# Substitutions in a nanobody against a halobacterial DUF4440 protein

The starting design was a nanobody with no reliably predicted position on its target, a DUF4440 domain-containing protein from Halobacteria. All structures and binding outcomes here were computed, and none was measured.

Target sequence, possibly one domain of the protein: MPSHATCRREIESLHAFFVDWYTGQATANAYDRVERALGADFEMVTPDGERREYAAVVDAIRNRYADREPGTFDIEIRNVETRYANDDCRLLRYEEWQETPDGTTGRVSTVLFEEDPDAPGDVVWRDLHETWLDGPDSDQA

Starting nanobody: QVQLVESGGGLVQAGGSLRLSCAASGFPISLTRTYWYRQAPGKEREWVAAISRRSGYTEYADSVKGRFTISRDNAKNTVYLQMNSLKPEDTAVYYCYVIKDADYWGQGTQVTVSA

Co-folded model of the target and the binder:
Amino acid sequence: MPSHATCRREIESLHAFFVDWYTGQATANAYDRVERALGADFEMVTPDGERREYAAVVDAIRNRYADREPGTFDIEIRNVETRYANDDCRLLRYEEWQETPDGTTGRVSTVLFEEDPDAPGDVVWRDLHETWLDGPDSDQA
Amino acid sequence: QVQLVESGGGLVQAGGSLRLSCAASGFPISLTRTYWYRQAPGKEREWVAAISRRSGYTEYADSVKGRFTISRDNAKNTVYLQMNSLKPEDTAVYYCYVIKDADYWGQGTQVTVSA
Repeated sequence: MPSHATCRREIESLHAFFVDWYTGQATANAYDRVERALGADFEMVTPDGERREYAAVVDAIRNRYADREPGTFDIEIRNVETRYANDDCRLLRYEEWQETPDGTTGRVSTVLFEEDPDAPGDVVWRDLHETWLDGPDSDQA
Repeated sequence: QVQLVESGGGLVQAGGSLRLSCAASGFPISLTRTYWYRQAPGKEREWVAAISRRSGYTEYADSVKGRFTISRDNAKNTVYLQMNSLKPEDTAVYYCYVIKDADYWGQGTQVTVSA
């Protein structure tokens, strides 16, 4: 059974990795962290309602290496809550708050994890659904 | 090079208070999010509290909310956990945790709350 604490640490750890990756503070060989975190049949729904499968997600993250200046981008995970668990899986809800030079945006996410001792956090991301908290039009002051 | 050292644990009676410290070296604590976790015997390590790197946002597990306070002193490169109204259920090893280029844990400090 993937525990709440294990799943919370994976959510926190992967998003700390994203901050390092997008600000150019990760080494190039660190990218397999994303590939190893996602299950082979991983799928997500973006906050804009777009469905993306494993390869598209991996490629999108890979193409954003160092596209932000250090100190100008941060991610905070808040309010992590288990919604359901069984022997094989855990479903969690959490908030992701991003700080950029243009301001702060938030999204609420629902994630399904499966236990996998070969994964970096002992769990794999199986499915992810994101919804804007602040809406998609917060790109202008 | 990165090192976290917890201190301030001990034995206390229920209703008492303790202040834990997490002294960081090898990096500025102000540049990382810092977490407290705890592990009771026979249980998995569980999250207790978090403090953001810059905004000062703090968050607590429901079981400690209103009793525990996380804070940071950047000049001392140290994060604190003030634990008030302690209960026997708070008995655990408490760990300081940060994420940088890897996951870093301190050695832990034992807190024992007697009935």

Residues are numbered sequentially along each chain, without an antibody numbering scheme. Every substitution was made in the nanobody, and each variant was compared with the parent sequence, meaning the best design up to that point.

## 1. R33M and D103L

R33M in CDR1 and D103L in CDR3 together reduced predicted binding. Both exchanged a charge for a hydrophobic side chain, but neither design docked convincingly, so contacts could not explain the loss. The parent sequence was kept.

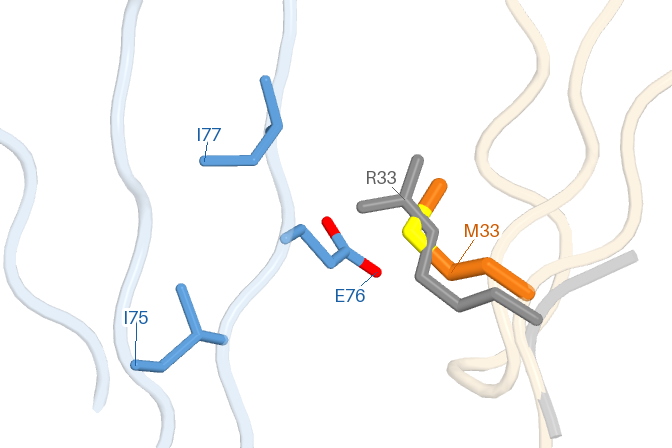
R33M near target Ile75, Glu76 and Ile77, with the old side chain gray, the new one orange and target residues blue. Each close-up shows one of several predicted models, with close polar atoms joined by dashes; the text follows the consensus of the predictions, so the two can differ.

## 2. E59K

E59K, a charge reversal in CDR2, was computed to be unfavorable and was dropped. The nanobody's placement was uncertain with either residue, leaving no particular interaction to blame.

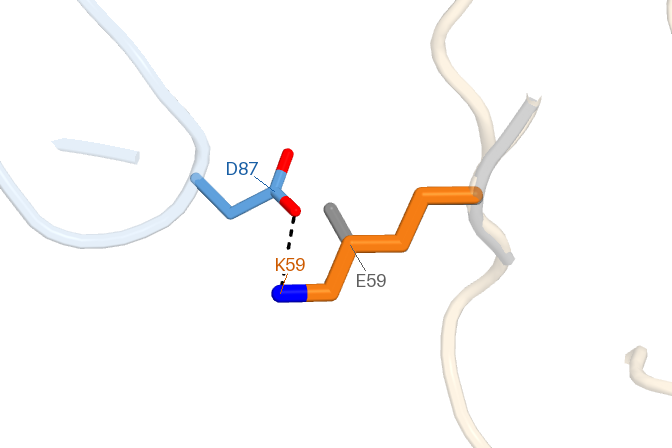
E59K near target Asp87, with the old binder laid onto the new pose.

## 3. Y57D and K100Y

The variant pairing Y57D in CDR2 with K100Y in CDR3 was inferior by the score. It removed an aromatic ring from one loop, added one to another and made the binder more negative. No dependable pose emerged, and the starting design remained the parent.

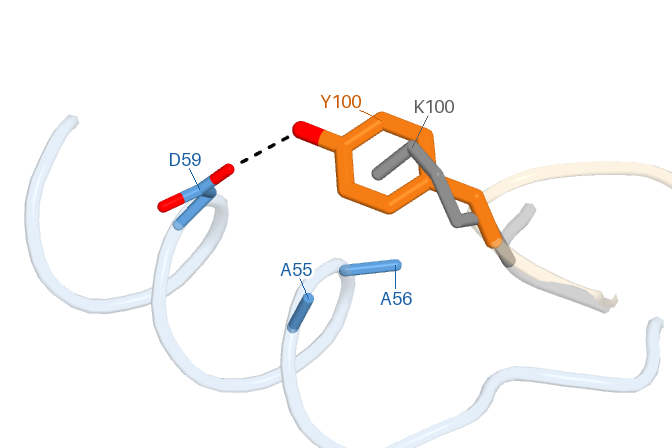
K100Y near target Ala55, Ala56 and Asp59, with the old binder laid onto the new pose.

## 4. T32V and R54K

T32V in CDR1 and R54K in CDR2 improved predicted binding, and the nanobody now took up a defined position. Its Val32 made no consistent target contact, while its Lys54 grazed target Glu99. Such sparse contacts did not explain the gain or show which substitution mattered. Both were carried forward.

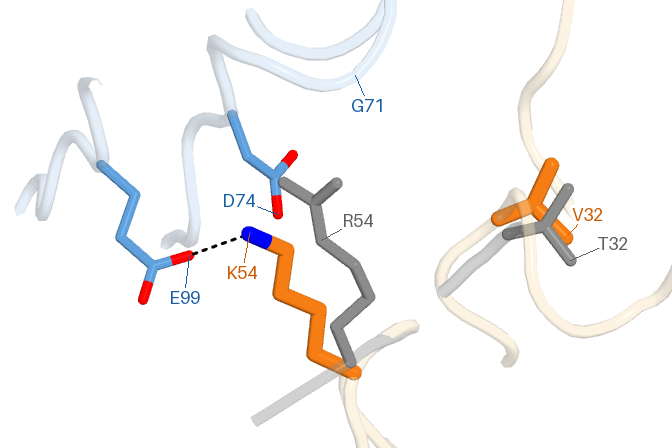
R54K and T32V, with target Gly71, Asp74 and Glu99.

## 5. Y97F and D103N

Y97F and D103N, both in CDR3, were predicted to destabilize the complex severely. In the parent, binder Tyr97 had packed against target Arg9, and binder Asp103 had brushed target Ser13, both on a helix. The variant lacked a credible pose and was discarded. The missing hydroxyl, the missing charge or both could have been responsible.

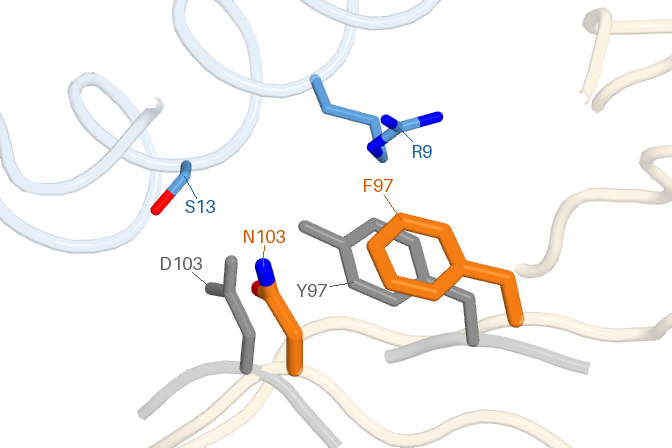
Y97F and D103N, with target Arg9 and Ser13.

## 6. R33K and R53K

R33K in CDR1 and R53K in CDR2 were computed to be favorable, and both entered the parent sequence. Binder Arg33 had hydrogen-bonded to the backbone of target Ile75 and Ile77 and rested on Glu76. Lys33 kept the Ile77 bond and formed salt bridges with target Glu12 and Glu76, linking the helix to a strand. At binder position 53, lysine preserved the salt bridge to target Asp74 but lost arginine's packing against it.

Lysine's compact charged tip may have fitted better between the glutamates, although the two substitutions were never tested separately.

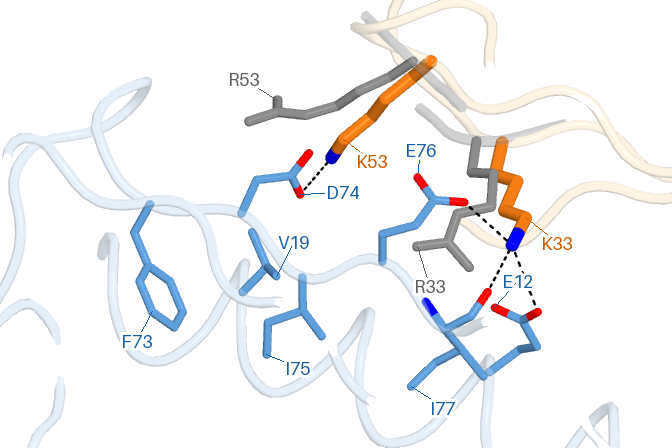
R33K and R53K, with target Glu12, Val19 and the stretch from Phe73 to Ile77.

## 7. K54R

Restoring arginine in CDR2 with K54R reduced predicted binding, so lysine stayed. Binder Lys54 had by now formed a salt bridge with target Glu99, and Arg54 bridged to both Glu99 and Asp74. The contacts therefore did not account for the decline, a reminder that an added salt bridge need not help.

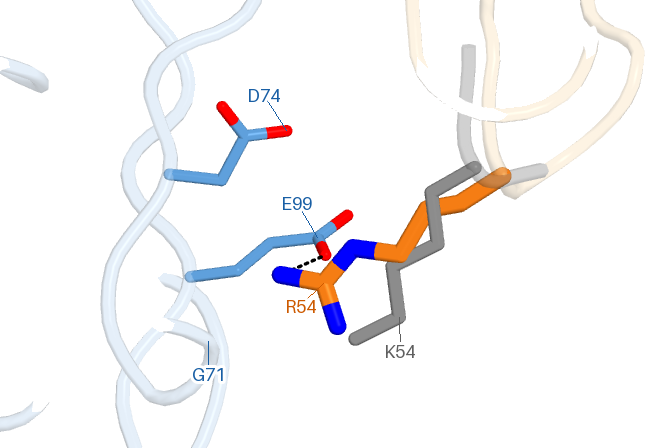
K54R, with target Gly71, Asp74 and Glu99.

## 8. E59Q

E59Q was strongly unfavorable in the calculation and was not kept. Binder Glu59 had lain against target Arg78 and hydrogen-bonded to the backbone of Asn79, whereas the glutamine variant could not be placed with confidence. Glutamine has nearly the same shape, which suggested that the negative charge mattered beside the arginine.

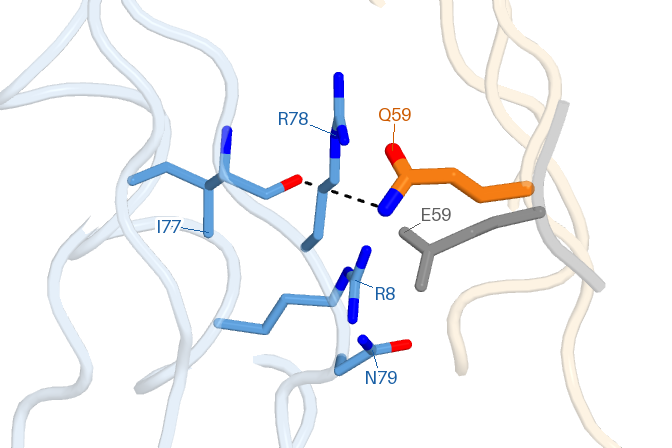
E59Q, with target Arg8, Ile77, Arg78 and Asn79.

## 9. D103E

D103E was predicted to stabilize the complex and was adopted. Where binder Asp103 had only skimmed target Ser13, Glu103 made a hydrogen bond to it, plausibly because the extra methylene extended the carboxylate's reach. Binder Ser52 in CDR2 also gained a hydrogen bond to target Glu76, so some of the benefit may have come from a shift in the wider interface.

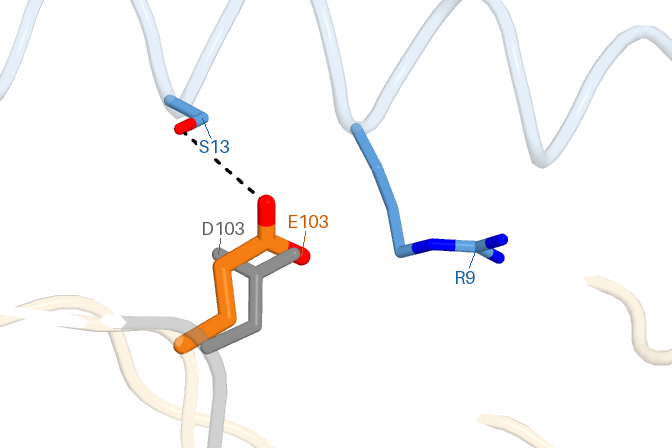
D103E, with target Arg9 and Ser13.

## 10. Y57K and E103T

With Y57K and E103T, predicted binding fell sharply. Binder Tyr57 had packed on target Arg78, and binder Glu103 had bonded to target Ser13. The variant had no trustworthy pose and was set aside. Lysine may have been repelled by the arginine, and threonine may have been too short, but their effects could not be separated.

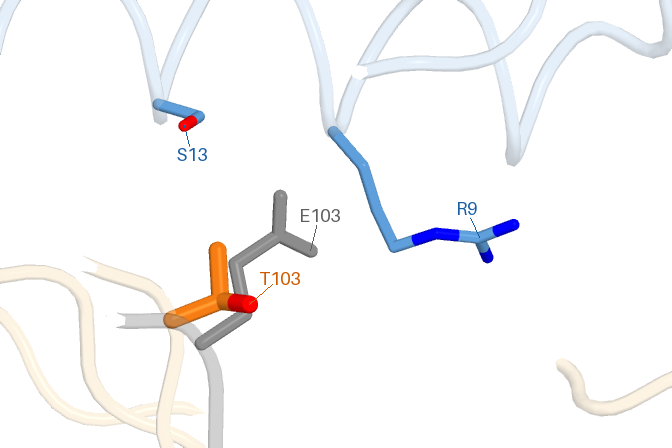
E103T, with target Arg9 and Ser13.

## 11. E59N

E59N was far inferior by the score, and glutamate was retained. Its contacts with target Arg78 and the Asn79 backbone gave way to an uncertain pose. Asparagine is both shorter and neutral. Together with the lysine and glutamine results, this pointed to a need for negative charge at binder position 59.

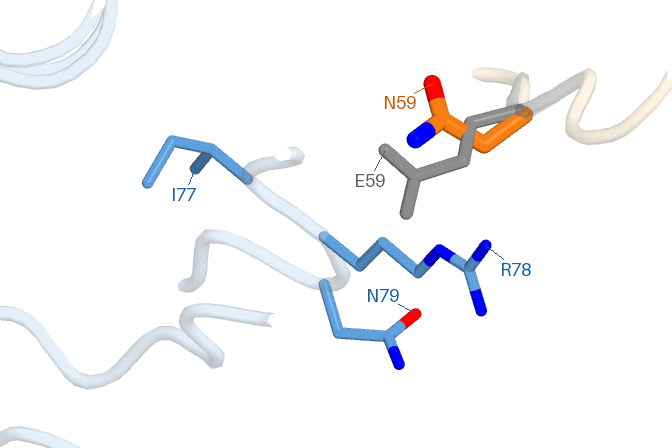
E59N near target Ile77, Arg78 and Asn79, with the variant laid onto the earlier design's pose.

## 12. Y57F

Y57F left predicted binding essentially unchanged. Phenylalanine packed on target Arg78 as tyrosine had, suggesting that the ring mattered more than its hydroxyl. The bond between binder Ser52 and target Glu76 disappeared at no evident net cost. The parent sequence kept Tyr57.

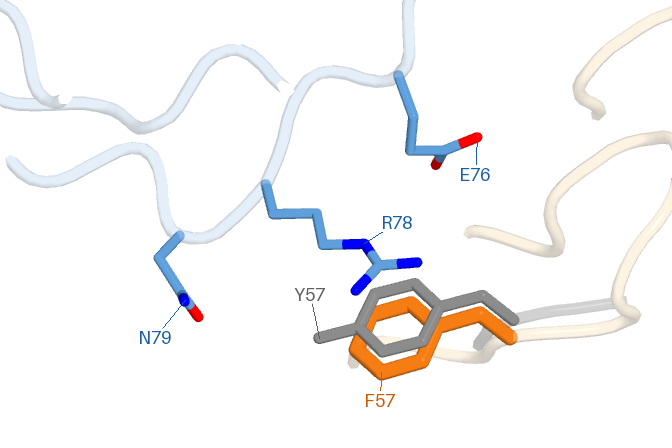
Y57F, with target Glu76, Arg78 and Asn79.

## 13. S52R and Y57Q

The CDR2 pair S52R and Y57Q was predicted to destabilize the complex greatly and was rejected. Binder Ser52 had bonded to target Glu76 and binder Tyr57 had rested against Arg78, but the variant no longer docked reliably. Crowding by the bulky new arginine and loss of the ring were both possible causes.

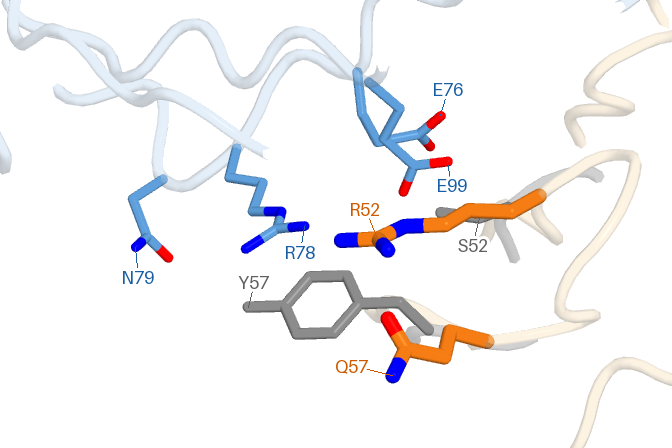
S52R and Y57Q, with target Glu76, Arg78, Asn79 and Glu99.

## 14. Y97K

Y97K on its own was computed to be highly unfavorable, so tyrosine remained. The binder's ring had packed against target Arg9, and with lysine the pose became unresolved. A flexible cation was probably a poor replacement for a flat aromatic surface next to another positive charge.

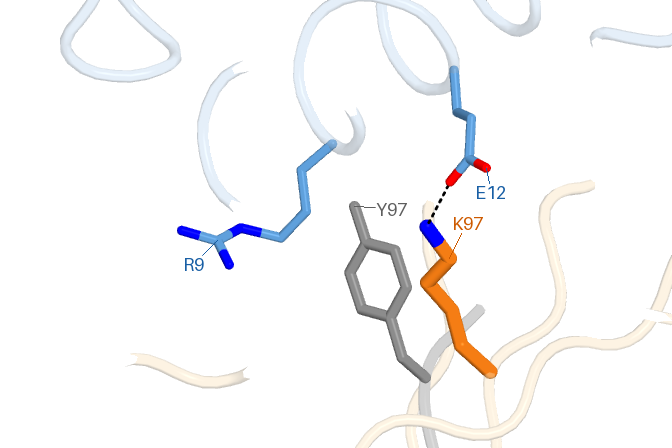
Y97K, with target Arg9 and Glu12.

## 15. D101G

D101G in CDR3 improved predicted binding and joined the parent sequence. Binder Asp101 had made no lasting target contact, and Gly101 came only into light contact with target Asp20. That contact explained little. Glycine may instead have relieved repulsion between the aspartates or let the loop bend more easily.

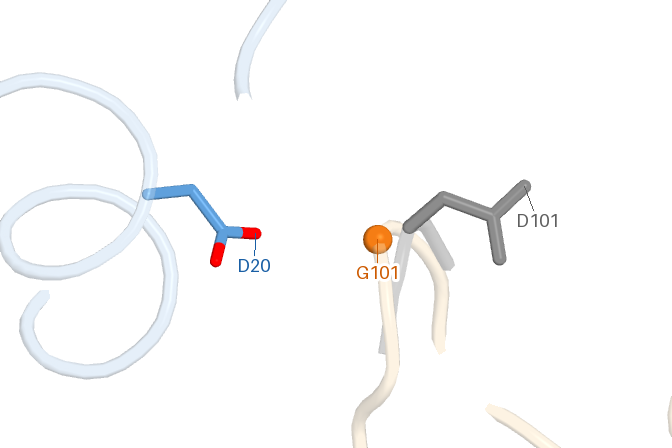
D101G, with target Asp20.

## 16. Y57F and E103Q

Combining Y57F with E103Q reduced predicted binding, and neither was carried forward. Binder Phe57 preserved the packing on target Arg78. Binder Glu103 had lightly touched target Arg9 and Ser13 in this parent, while Gln103 brushed only Ser13. A new hydrogen bond from framework Glu44 to target Ser3 did not compensate.

Because Y57F alone had been neutral in an earlier parent, the loss of negative charge near target Arg9 was the likelier cause.

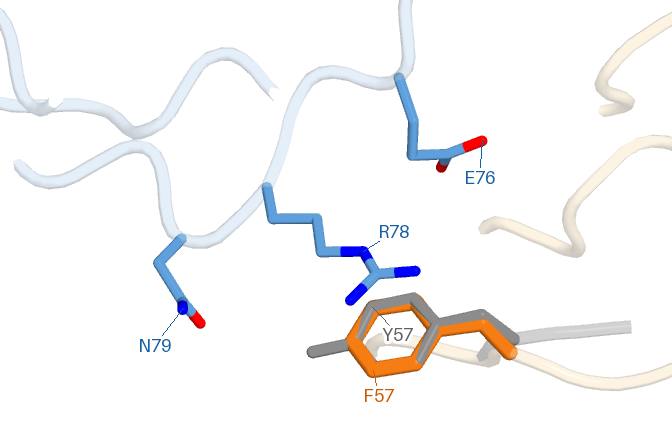
Y57F, with target Glu76, Arg78 and Asn79.

## The final design

The best design was variant 15, carrying T32V, R33K, R53K, R54K, D101G and D103E. Its predicted binding was far better than that of the start, and its interface was modelled with confidence.

Final nanobody: QVQLVESGGGLVQAGGSLRLSCAASGFPISLVKTYWYRQAPGKEREWVAAISKKSGYTEYADSVKGRFTISRDNAKNTVYLQMNSLKPEDTAVYYCYVIKGAEYWGQGTQVTVSA

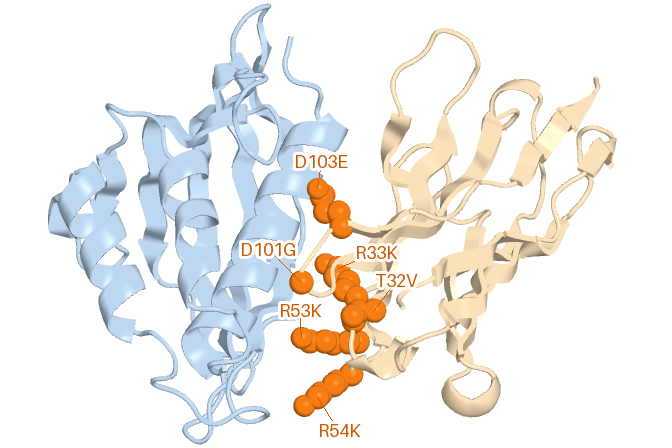
The final complex, with the target pale blue, the binder pale orange and side chains that differ from the start as orange spheres.

## What this target wants from a binder

The predictions favored a binder spanning the target's helix at Arg8 to Ala16 and its strand at Asp74 to Arg78. On the helix, binder Tyr37, Tyr97 and Trp105 packed on Arg9, Trp47 on Arg8, and Ile99 on Glu12, Ser13 and Ala16. Binder Tyr35 packed against and hydrogen-bonded to target Glu12. Of these binder positions, only 97 was varied, and tyrosine fared best.

Near the target's acidic residues, the predictions favored lysine. In the final model, binder Lys33 paired with target Glu12 and bonded to the Ile77 backbone, while binder Lys53 paired with Asp74. Lysine also outperformed arginine at binder position 54. Binder Ser52 bonded to target Glu76, though that bond appeared dispensable.

Beside target Arg78, the preferred arrangement was an aromatic ring at binder position 57 and glutamate at 59, which also bonded to the Asn79 backbone. In CDR3, the predictions favored glycine over aspartate at 101 and glutamate at 103.

The clearest changes to avoid were neutralizing or reversing binder Glu59 and placing lysine at 97. Every variant lacking the ring at 57 or the acid at 103 also had reduced predicted binding, although each carried a second substitution.